Designing a minibinder against a VOC family protein

An exposed stretch of beta strand poses a mixed chemical problem: a binder must satisfy polar backbone groups while accommodating the side chains between them. This site, on a VOC family protein from a Betaproteobacteria bacterium, places such a strand beside a helix and a glycine-rich loop. All structures and outcomes here are computed by a model, not measured.

Target sequence: MTTSSSGLKASLRHIAISVPDIEAAAKFYETTFGMKRVNFAATPFGDGLSLSDGVVNLTLLHFHTDDAAGDERGKDFNGIHHIGFIVDDLEGMSAQIERNGGRFHRELKGGGGVDFERKFRDPNGVVFDISHKGWVGAKP

Starting 91-residue binder: SEEERALKQARKFLKLLLKRFGEDPDETPDDFDITSISKVIDEETGDRIYKVRARSKKNPKKVYRAEVIFSDELPDPNEGYLQGMGPGDDQ

Co-folded model of the target and the binder:
């Protein structure tokens, strides 16, 4: 039985890109687009420096290990790594994702807040996350 | 205590914070006071999150925040890691 998605809300608010030099990448986006630094994370899995334009959290990632970076990309991959949505109902949205052909990818439990809630793959294999806590600098 | 370890880690991380967000090359960690610390449990992971604020002695409007995370699932559960740091508010 297909259930209505009434009451399930989602907003695209996070874009993560993997880069070889976080500081150089940050300077590019700051000087070119006026983005502001809003967060830095230094975890066993990798480092992240987040920028914001007041609406979207753009996070620059440098992964320390291939496992942390993901299956097919590895720590040396550079490019768009994943996107993220703020959702009002984590469990309901998880079920809706799977009904619509998405697949659970992983949940980052030991790393804490950055990109940690739930990661999925869309039907084309694109990694995305959902979070109800959101990302620093992102509009709710 | 875990709170004492969190405060120690936050001061260690101030050097890194000043590299990433500081615009004054003469600022050092000693120029900052820790003005608050609070603890939250992440309901989804069980991790202990210590939210720390630091304020510049030289410029009281300059506030930084840090989140130091302790997790039993990591190799050293007594060493906190930096979940996030950056400009904070005056709260």
């Amino acid at each position: 039985m297909t259930t209505s998605s009434s009451g399930l809300k989602a907003s695209l608010r996070h874009i993560a890109i993997s880069v070889p030099d976080i500081e150089a990448a940050a300077k590019f986006y700051e000087t070119t687009f006026g983005m502001k630094r809003v967060n830095f994370a230094a975890t066993p899995f990798g480092d992240g420096l987040s920028l914001s334009d007041g609406v979207v959290n753009l996070t620059l990632l440098h992964f320390h290990t291939d496992d942390a970076a993901g299956d097919e990309r590895g720590k040396d991959f550079n490019g768009i790594h994943h996107i993220g949505f703020i959702v009002d109902d984590l469990e309901g949205m998880s079920a809706q994702i799977e009904r619509n052909g998405g697949r659970f990818h992983r949940e980052l439990k030991g790393g804490g807040g950055v990109d940690f809630e739930r990661k999925f793959r869309d039907p084309n294999g694109v990694v995305f996350d959902i979070s109800h806590k959101g990302w620093v600098g992102a509009k709710p | 205590s875990e709170e004492e370890r969190a405060l120690k880690q936050a001061r260690k991380f101030l050097k890194l914070l000043l590299k990433r967000f500081g615009e004054d090359p003469d600022e050092t960690p000693d120029d900052f006071d820790i003005t608050s610390i609070s603890k939250v449990i992440d309901e989804e992971t069980g991790d202990r999150i210590y939210k720390v604020r630091a304020r510049s002695k030289k410029n009281p409007k300059k506030v930084y925040r840090a989140e130091v995370i302790f997790s039993d699932e990591l190799p050293d559960p007594n060493e906190g890691y930096l979940q996030g740091m950056g400009p904070g508010d005056d709260q």

At the start, the binder's first helix lies against target Arg37 through Phe40, and binder Leu82 and Met85 form backbone hydrogen bonds with target Ala42 and Phe40, respectively. Each round mutates the current lead, the best design so far, and is judged against it.

Round 1. Binder Gln83, on the fourth strand, grazes target Asn39, Phe40, Ala41 and Val114. Is Gln83Val predicted to give a better binder?

Result: Yes, a better one, and it becomes the current lead. Val83 keeps the light strand contacts and brushes target Gly111 in place of Val114. Binder Pro75 meets target Pro44, while binder Asp42 loses its salt bridge to target Lys133. Valine's preference for strand geometry may steady this segment.

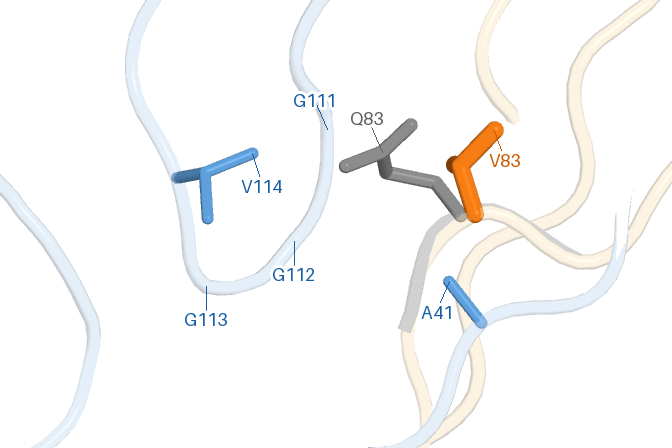
Gln83Val is shown with the old side chain in gray, the new in orange, and target Ala41 and Gly111 through Val114 in blue. Dashes in these pictures mark polar contacts in a single prediction; the text follows the consensus of the predictions, so the two can differ.

Round 2. Binder Thr45, in a loop, skims target Lys109, and Tyr81, on the binder's fourth strand, rests on target Pro44. Do Thr45Ala and Tyr81Gln together push predicted affinity up or down?

Result: Down. Ala45 has no lasting target contact, while Gln81 still meets Pro44. Lost nonpolar surface could be responsible, but neither mutation can be blamed alone.

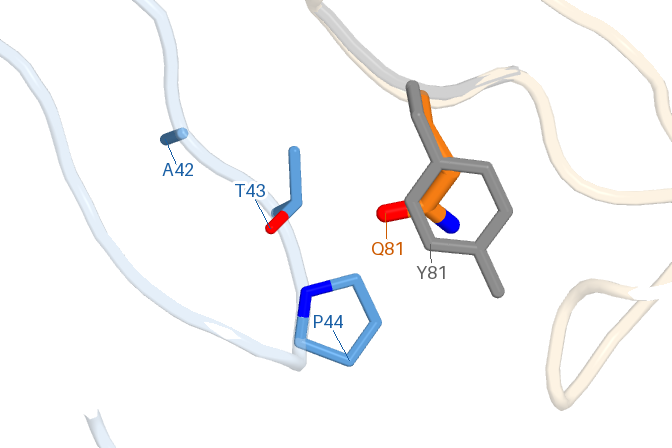
Tyr81Gln is shown with target Ala42, Thr43 and Pro44.

Round 3. Binder Phe21, on the first helix, lies along target Arg37, Val38, Asn39 and Phe40. Is Phe21Tyr a favorable change for modelled binding?

Result: No, strongly unfavorable. The binder shifts, Tyr21 retains only Arg37, and binder Arg20 loses its hydrogen bond to that residue's backbone. The added hydroxyl probably fits poorly where the ring sat.

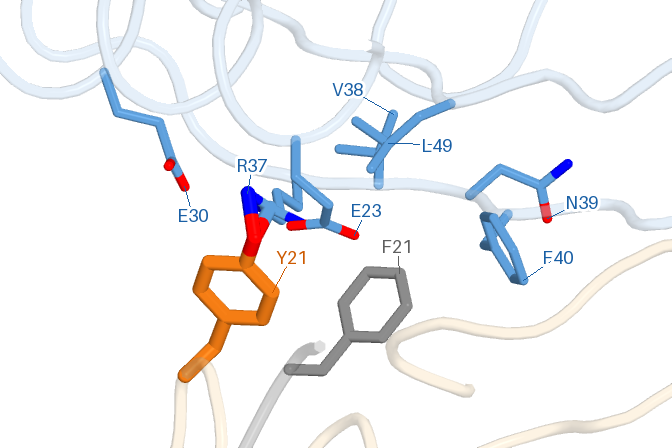
Phe21Tyr is shown with target Glu23, Glu30, Arg37 through Phe40, and Leu49.

Round 4. Binder Glu67, on the third strand, has no consistent contact with the target. With Glu67Tyr, would the binder be expected to hold on more firmly?

Result: No, less firmly. Tyr67 reaches target Gly112 and Gly113, and binder Ile49 also meets Gly112. These added contacts do not explain the decline.

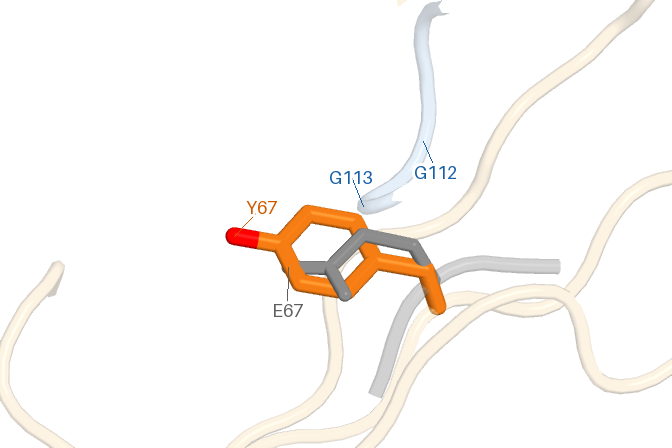
Glu67Tyr is shown with target Gly112 and Gly113.

Round 5. Binder Gly86, in a loop, lightly touches target Val38. Is the Gly86Trp variant expected to keep, gain or lose binding?

Result: Likely to lose a great deal. Trp86 lies against target Asn39 and Val136, but binder Arg65 loses its hydrogen bonds to target Val38 and Asn39, and binder Arg20 its salt bridge to target Glu23. Making room for the large indole may disturb the surrounding interface.

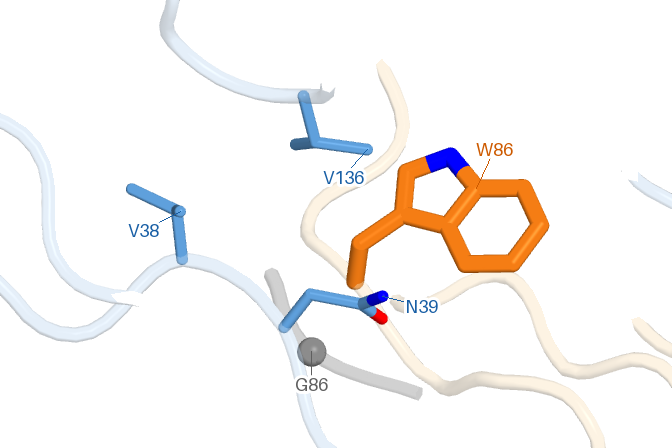
Gly86Trp is shown with target Val38, Asn39 and Val136.

Round 6. Binder Pro87, in the same loop, brushes target Arg37 and Val38. Would Pro87Ile hurt the binder's predicted grip?

Result: Yes, it would weaken it. Ile87 forms a backbone hydrogen bond with target Phe40, but the binder adopts a different pose. Proline's rigidity may help maintain the earlier arrangement.

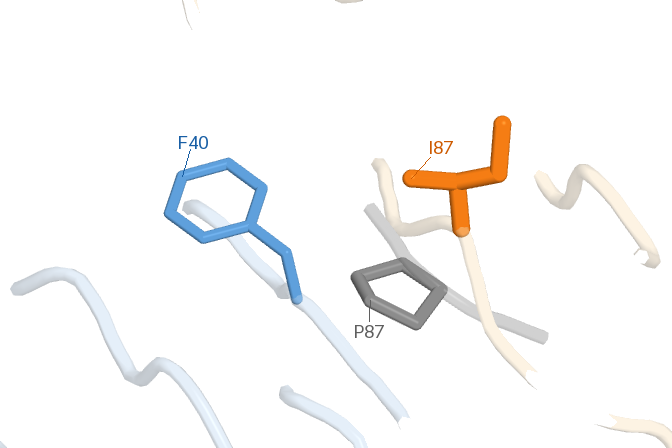
Pro87Ile is shown with target Phe40, the old binder overlaid on the new pose.

Round 7. Binder Arg65, on the third strand, hydrogen bonds to target Asn39 and the backbone of target Val38. Would Arg65Tyr give a better binder in the model?

Result: No, a worse one. Tyr65 keeps the bond to Asn39 but not to Val38. A hydroxyl probably cannot bridge these partners as arginine's broad guanidinium group does.

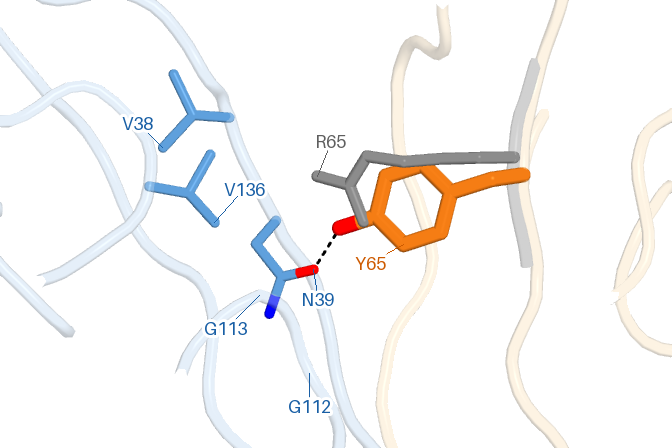
Arg65Tyr is shown with target Val38, Asn39, Gly112, Gly113 and Val136.

Round 8. Binder Phe21 covers target Arg37 through Phe40, whereas Ile69, on the binder's third strand, has no stable target contact. Which way do Phe21Leu and Ile69Leu together move computed affinity?

Result: Down. Leu21 touches only Arg37, Leu69 remains uninvolved, and binder Pro75 leaves target Pro44. Losing the ring is a plausible cause, though an internal effect of Leu69 cannot be excluded.

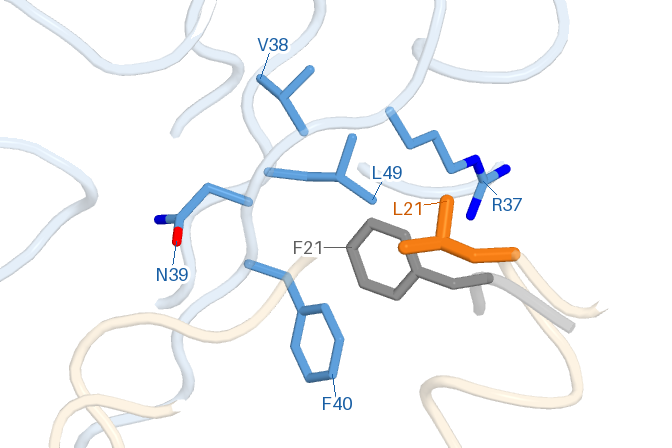
Phe21Leu is shown with target Arg37 through Phe40 and Leu49.

Round 9. Phe21Val replaces the same binder ring, lying along target Arg37 through Phe40, with a short branched side chain. Is this predicted to favor binding?

Result: No, it is unfavorable. Val21 keeps only Arg37, although binder Val83 gains target Gly113. In this pose, valine seems too short to cover the strand.

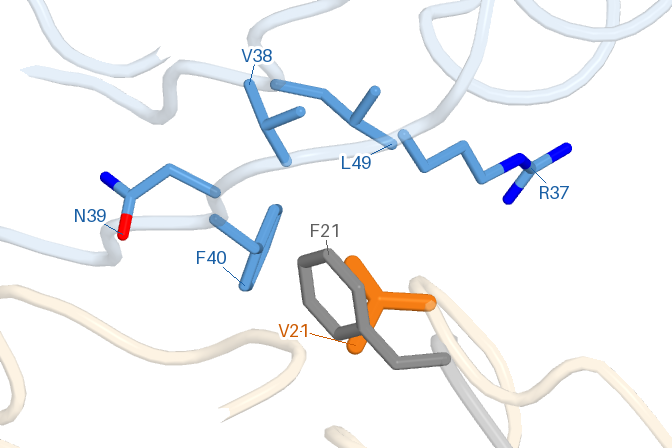
Phe21Val is shown with target Arg37 through Phe40 and Leu49.

Round 10. Phe21Ser puts a small polar group where the binder's ring meets target Arg37 through Phe40. Would the modelled binder hold the target more firmly?

Result: No, about as firmly as before, and the current lead stays. Ser21 makes no persistent contact, and binder Arg20 loses target Arg37 and Phe40. However, the binder shifts and brings its Phe13 onto target Phe40 and Ala42, which may compensate for the missing ring.

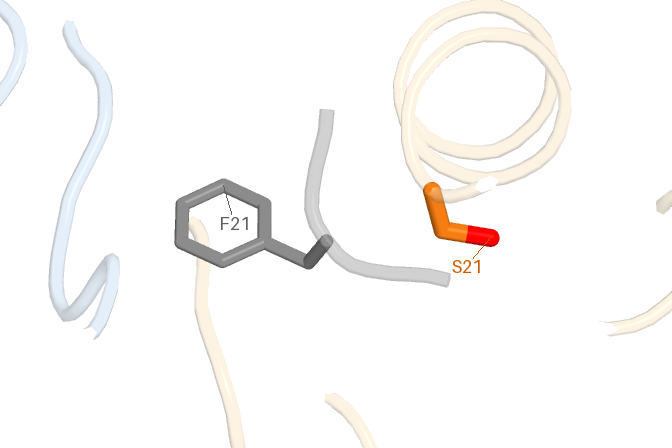
Phe21Ser is shown with the old binder overlaid on the new pose and no target residue near enough to draw.

Round 11. Binder Val83 sits lightly against target Asn39, Phe40, Ala41 and Gly111. Should we expect Val83Pro to keep, gain or lose binding?

Result: Likely to lose it. Pro83 only skims target Asn39 through Thr43, the pose moves, and binder Pro75 parts from target Pro44. Proline restricts the backbone and lacks an amide hydrogen, so it may distort the binder's strand.

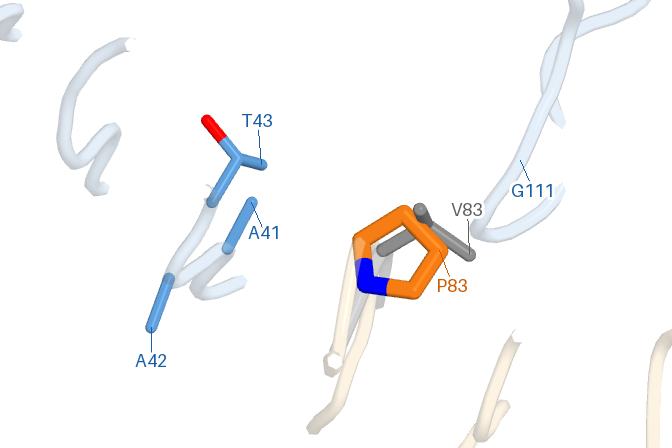
Val83Pro is shown with target Ala41, Ala42, Thr43 and Gly111.

Round 12. Binder Tyr81 leans on target Pro44. Would Tyr81Arg be expected to hurt the binder's grip?

Result: Yes, predicted binding weakens. Arg81 still contacts Pro44, but binder Pro75 no longer does. A flexible, charged side chain may be a poor match for this uncharged patch.

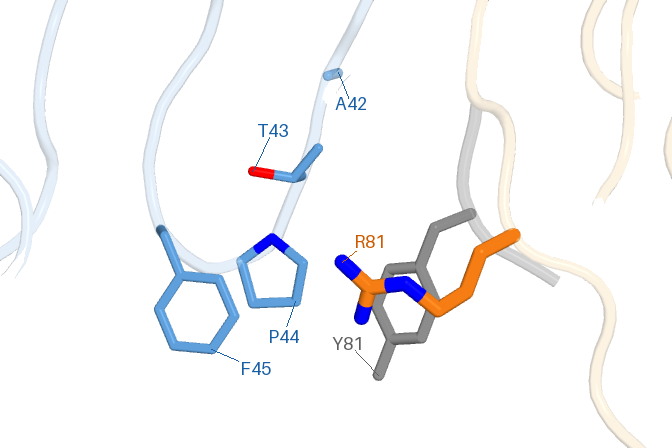
Tyr81Arg is shown with target Ala42 through Phe45.

Round 13. Binder Arg20, on the first helix, forms a salt bridge with target Glu23, hydrogen bonds to the target's Arg37 backbone and touches its Phe40. Binder Leu82, on the fourth strand, also touches Phe40 and pairs with the backbone of target Ala42. Are Arg20Tyr and Leu82Ala together predicted to give a better binder?

Result: Yes, and both join Val83 in the current lead. Tyr20 keeps the Arg37 bond and lies against target Ile22, Glu23, Phe40 and Leu49. Ala82 keeps its backbone bond but releases Phe40. The binder shifts, bringing its Phe13 onto target Phe40 and Ala42 and its Phe21 onto target Leu49, while its Arg65 loses its hydrogen bonds to the target. Broader nonpolar packing may outweigh the lost polar contacts, but neither mutation can be credited alone.

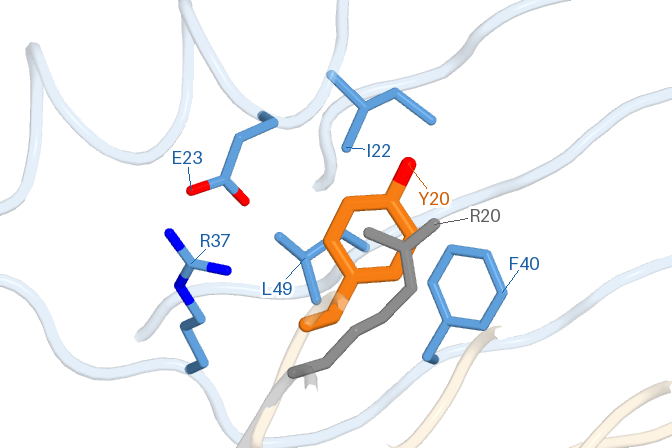
Arg20Tyr is shown with target Ile22, Glu23, Arg37, Phe40 and Leu49.

Round 14. Binder Glu79, in a loop, just reaches target Pro44. Does Glu79Arg send predicted affinity up or down?

Result: Down. Arg79 finds no regular partner on the target. Charge reversal may matter, but the contacts offer no clear explanation.

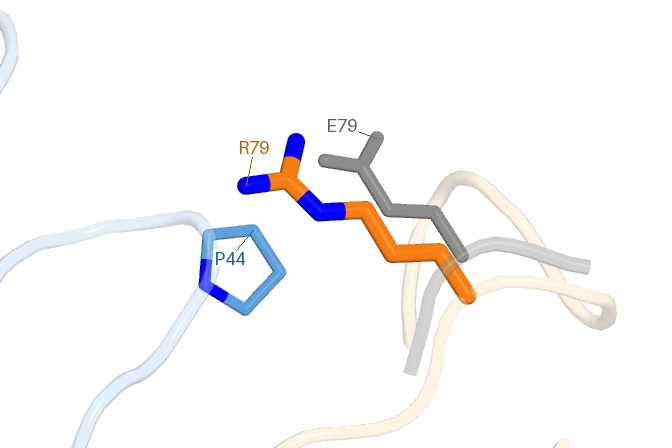
Glu79Arg is shown with target Pro44.

Round 15. Binder Leu74, in a loop, rests against target Phe45. Is Leu74Gln favorable for computed binding?

Result: No, unfavorable. Gln74 leaves Phe45 and merely grazes target Pro44. Binder Phe13 comes off target Phe40 and Ala42, although hydrogen bonds form elsewhere. A polar amide is probably a poorer partner than leucine for the Phe45 ring.

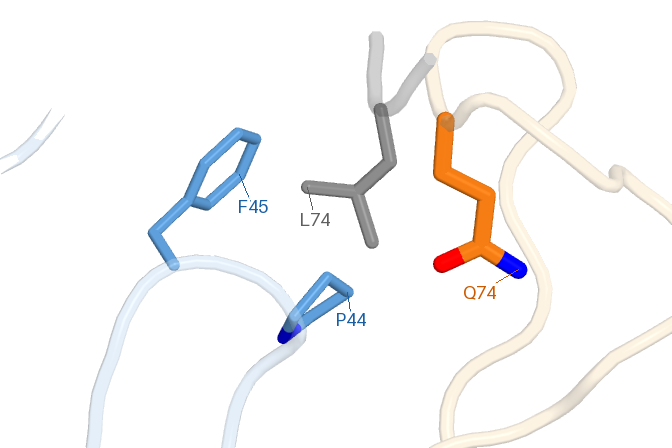
Leu74Gln is shown with target Pro44 and Phe45.

Round 16. Binder Asp42, on the first strand, brushes target Gly111 and Gly112, and binder Tyr81 now lies on target Thr43 and Val114. With Asp42Asn and Tyr81Gly, is the binder predicted to hold on more firmly?

Result: No, less firmly. Asn42 meets target Phe116, while Gly81 scarcely reaches target Ala42. The pose shifts, and binder Phe13 loses target Phe40 and Ala42. Glycine may cost both packing and strand stability, though its effect cannot be separated from that of Asn42.

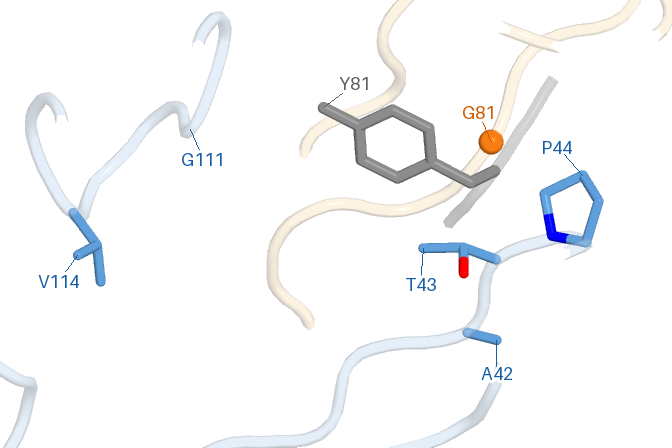
Tyr81Gly is shown with target Ala42, Thr43, Pro44, Gly111 and Val114.

Round 17. In the current lead, binder Val83 nestles against target Ala41 and Gly113. Is Val83Tyr expected to keep, gain or lose binding?

Result: Likely to lose it. Tyr83 retains those partners and adds target Gly112, so lost contact is not the explanation. The space between the target's strand and loop may suit a compact residue better.

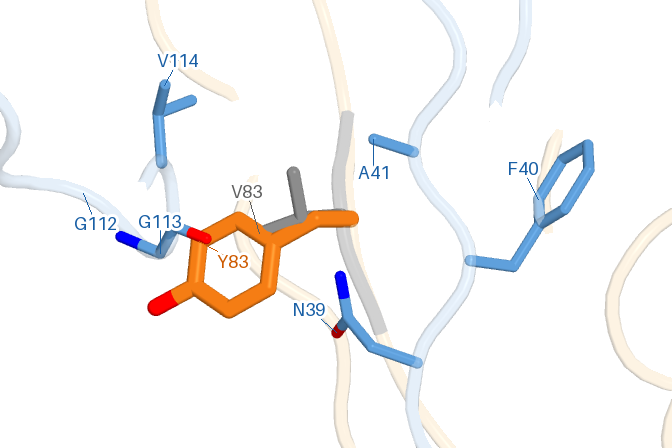
Val83Tyr is shown with target Asn39 through Ala41 and Gly112 through Val114.

Round 18. Binder Tyr81 contacts target Thr43 and Val114. Would Tyr81Ile hurt the modelled grip on the target?

Result: No, it would improve it, and this variant becomes the current lead. Ile81 keeps only Thr43, so the contacts alone do not explain the gain. Isoleucine is nonpolar and beta-branched, and may support the strand while still covering that residue.

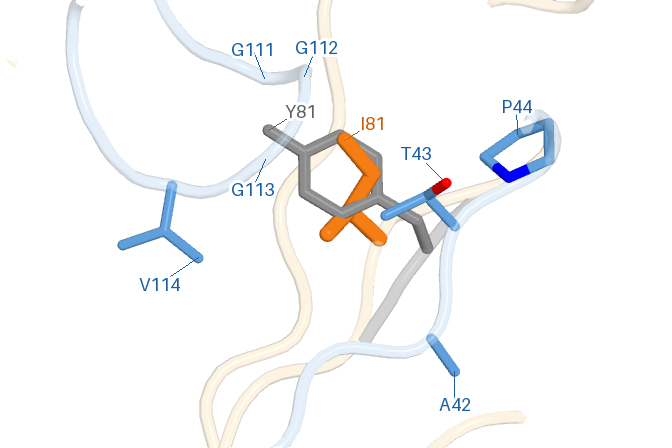
Tyr81Ile is shown with target Ala42 through Pro44 and Gly111 through Val114.

The best design overall carries Arg20Tyr, Tyr81Ile, Leu82Ala and Gln83Val. It is predicted to bind far better than the starting design, and its interface is modelled with confidence.

Final sequence: SEEERALKQARKFLKLLLKYFGEDPDETPDDFDITSISKVIDEETGDRIYKVRARSKKNPKKVYRAEVIFSDELPDPNEGIAVGMGPGDDQ

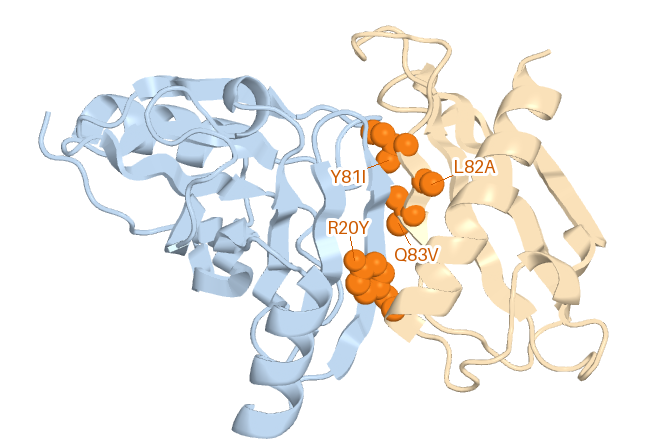
The whole final complex is shown with the target in pale blue, the binder in pale orange, and side chains that differ from the start as orange spheres.

The predictions favor a binder that covers the area around target Phe40 and Leu49 with aromatic and nonpolar side chains, here Phe13, Leu16, Tyr20 and Phe21 of the first helix. Tyr20 also bonds to the backbone of target Arg37, though its benefit is seen only together with binder Ala82. At binder position 21, phenylalanine fares better than valine and far better than tyrosine, while serine matches it in a shifted pose.

Along the target's strand, the favored design pairs backbones, binder Ala82 with target Ala42 and binder Gly84 with target Phe40. Beta-branched nonpolar residues do best alongside, with binder Ile81 on target Thr43 and binder Val83 on target Ala41 and Val114. Binder Leu74 supplies a nonpolar partner for target Phe45.

The predictions argue against proline or tyrosine at binder position 83, arginine at 79 or 81, glutamine at 74, tyrosine at 65 or 67, and bulkier replacements for binder Gly86 and Pro87. On this target, they favor side chains that suit the local backbone and the available space over those that simply add contacts.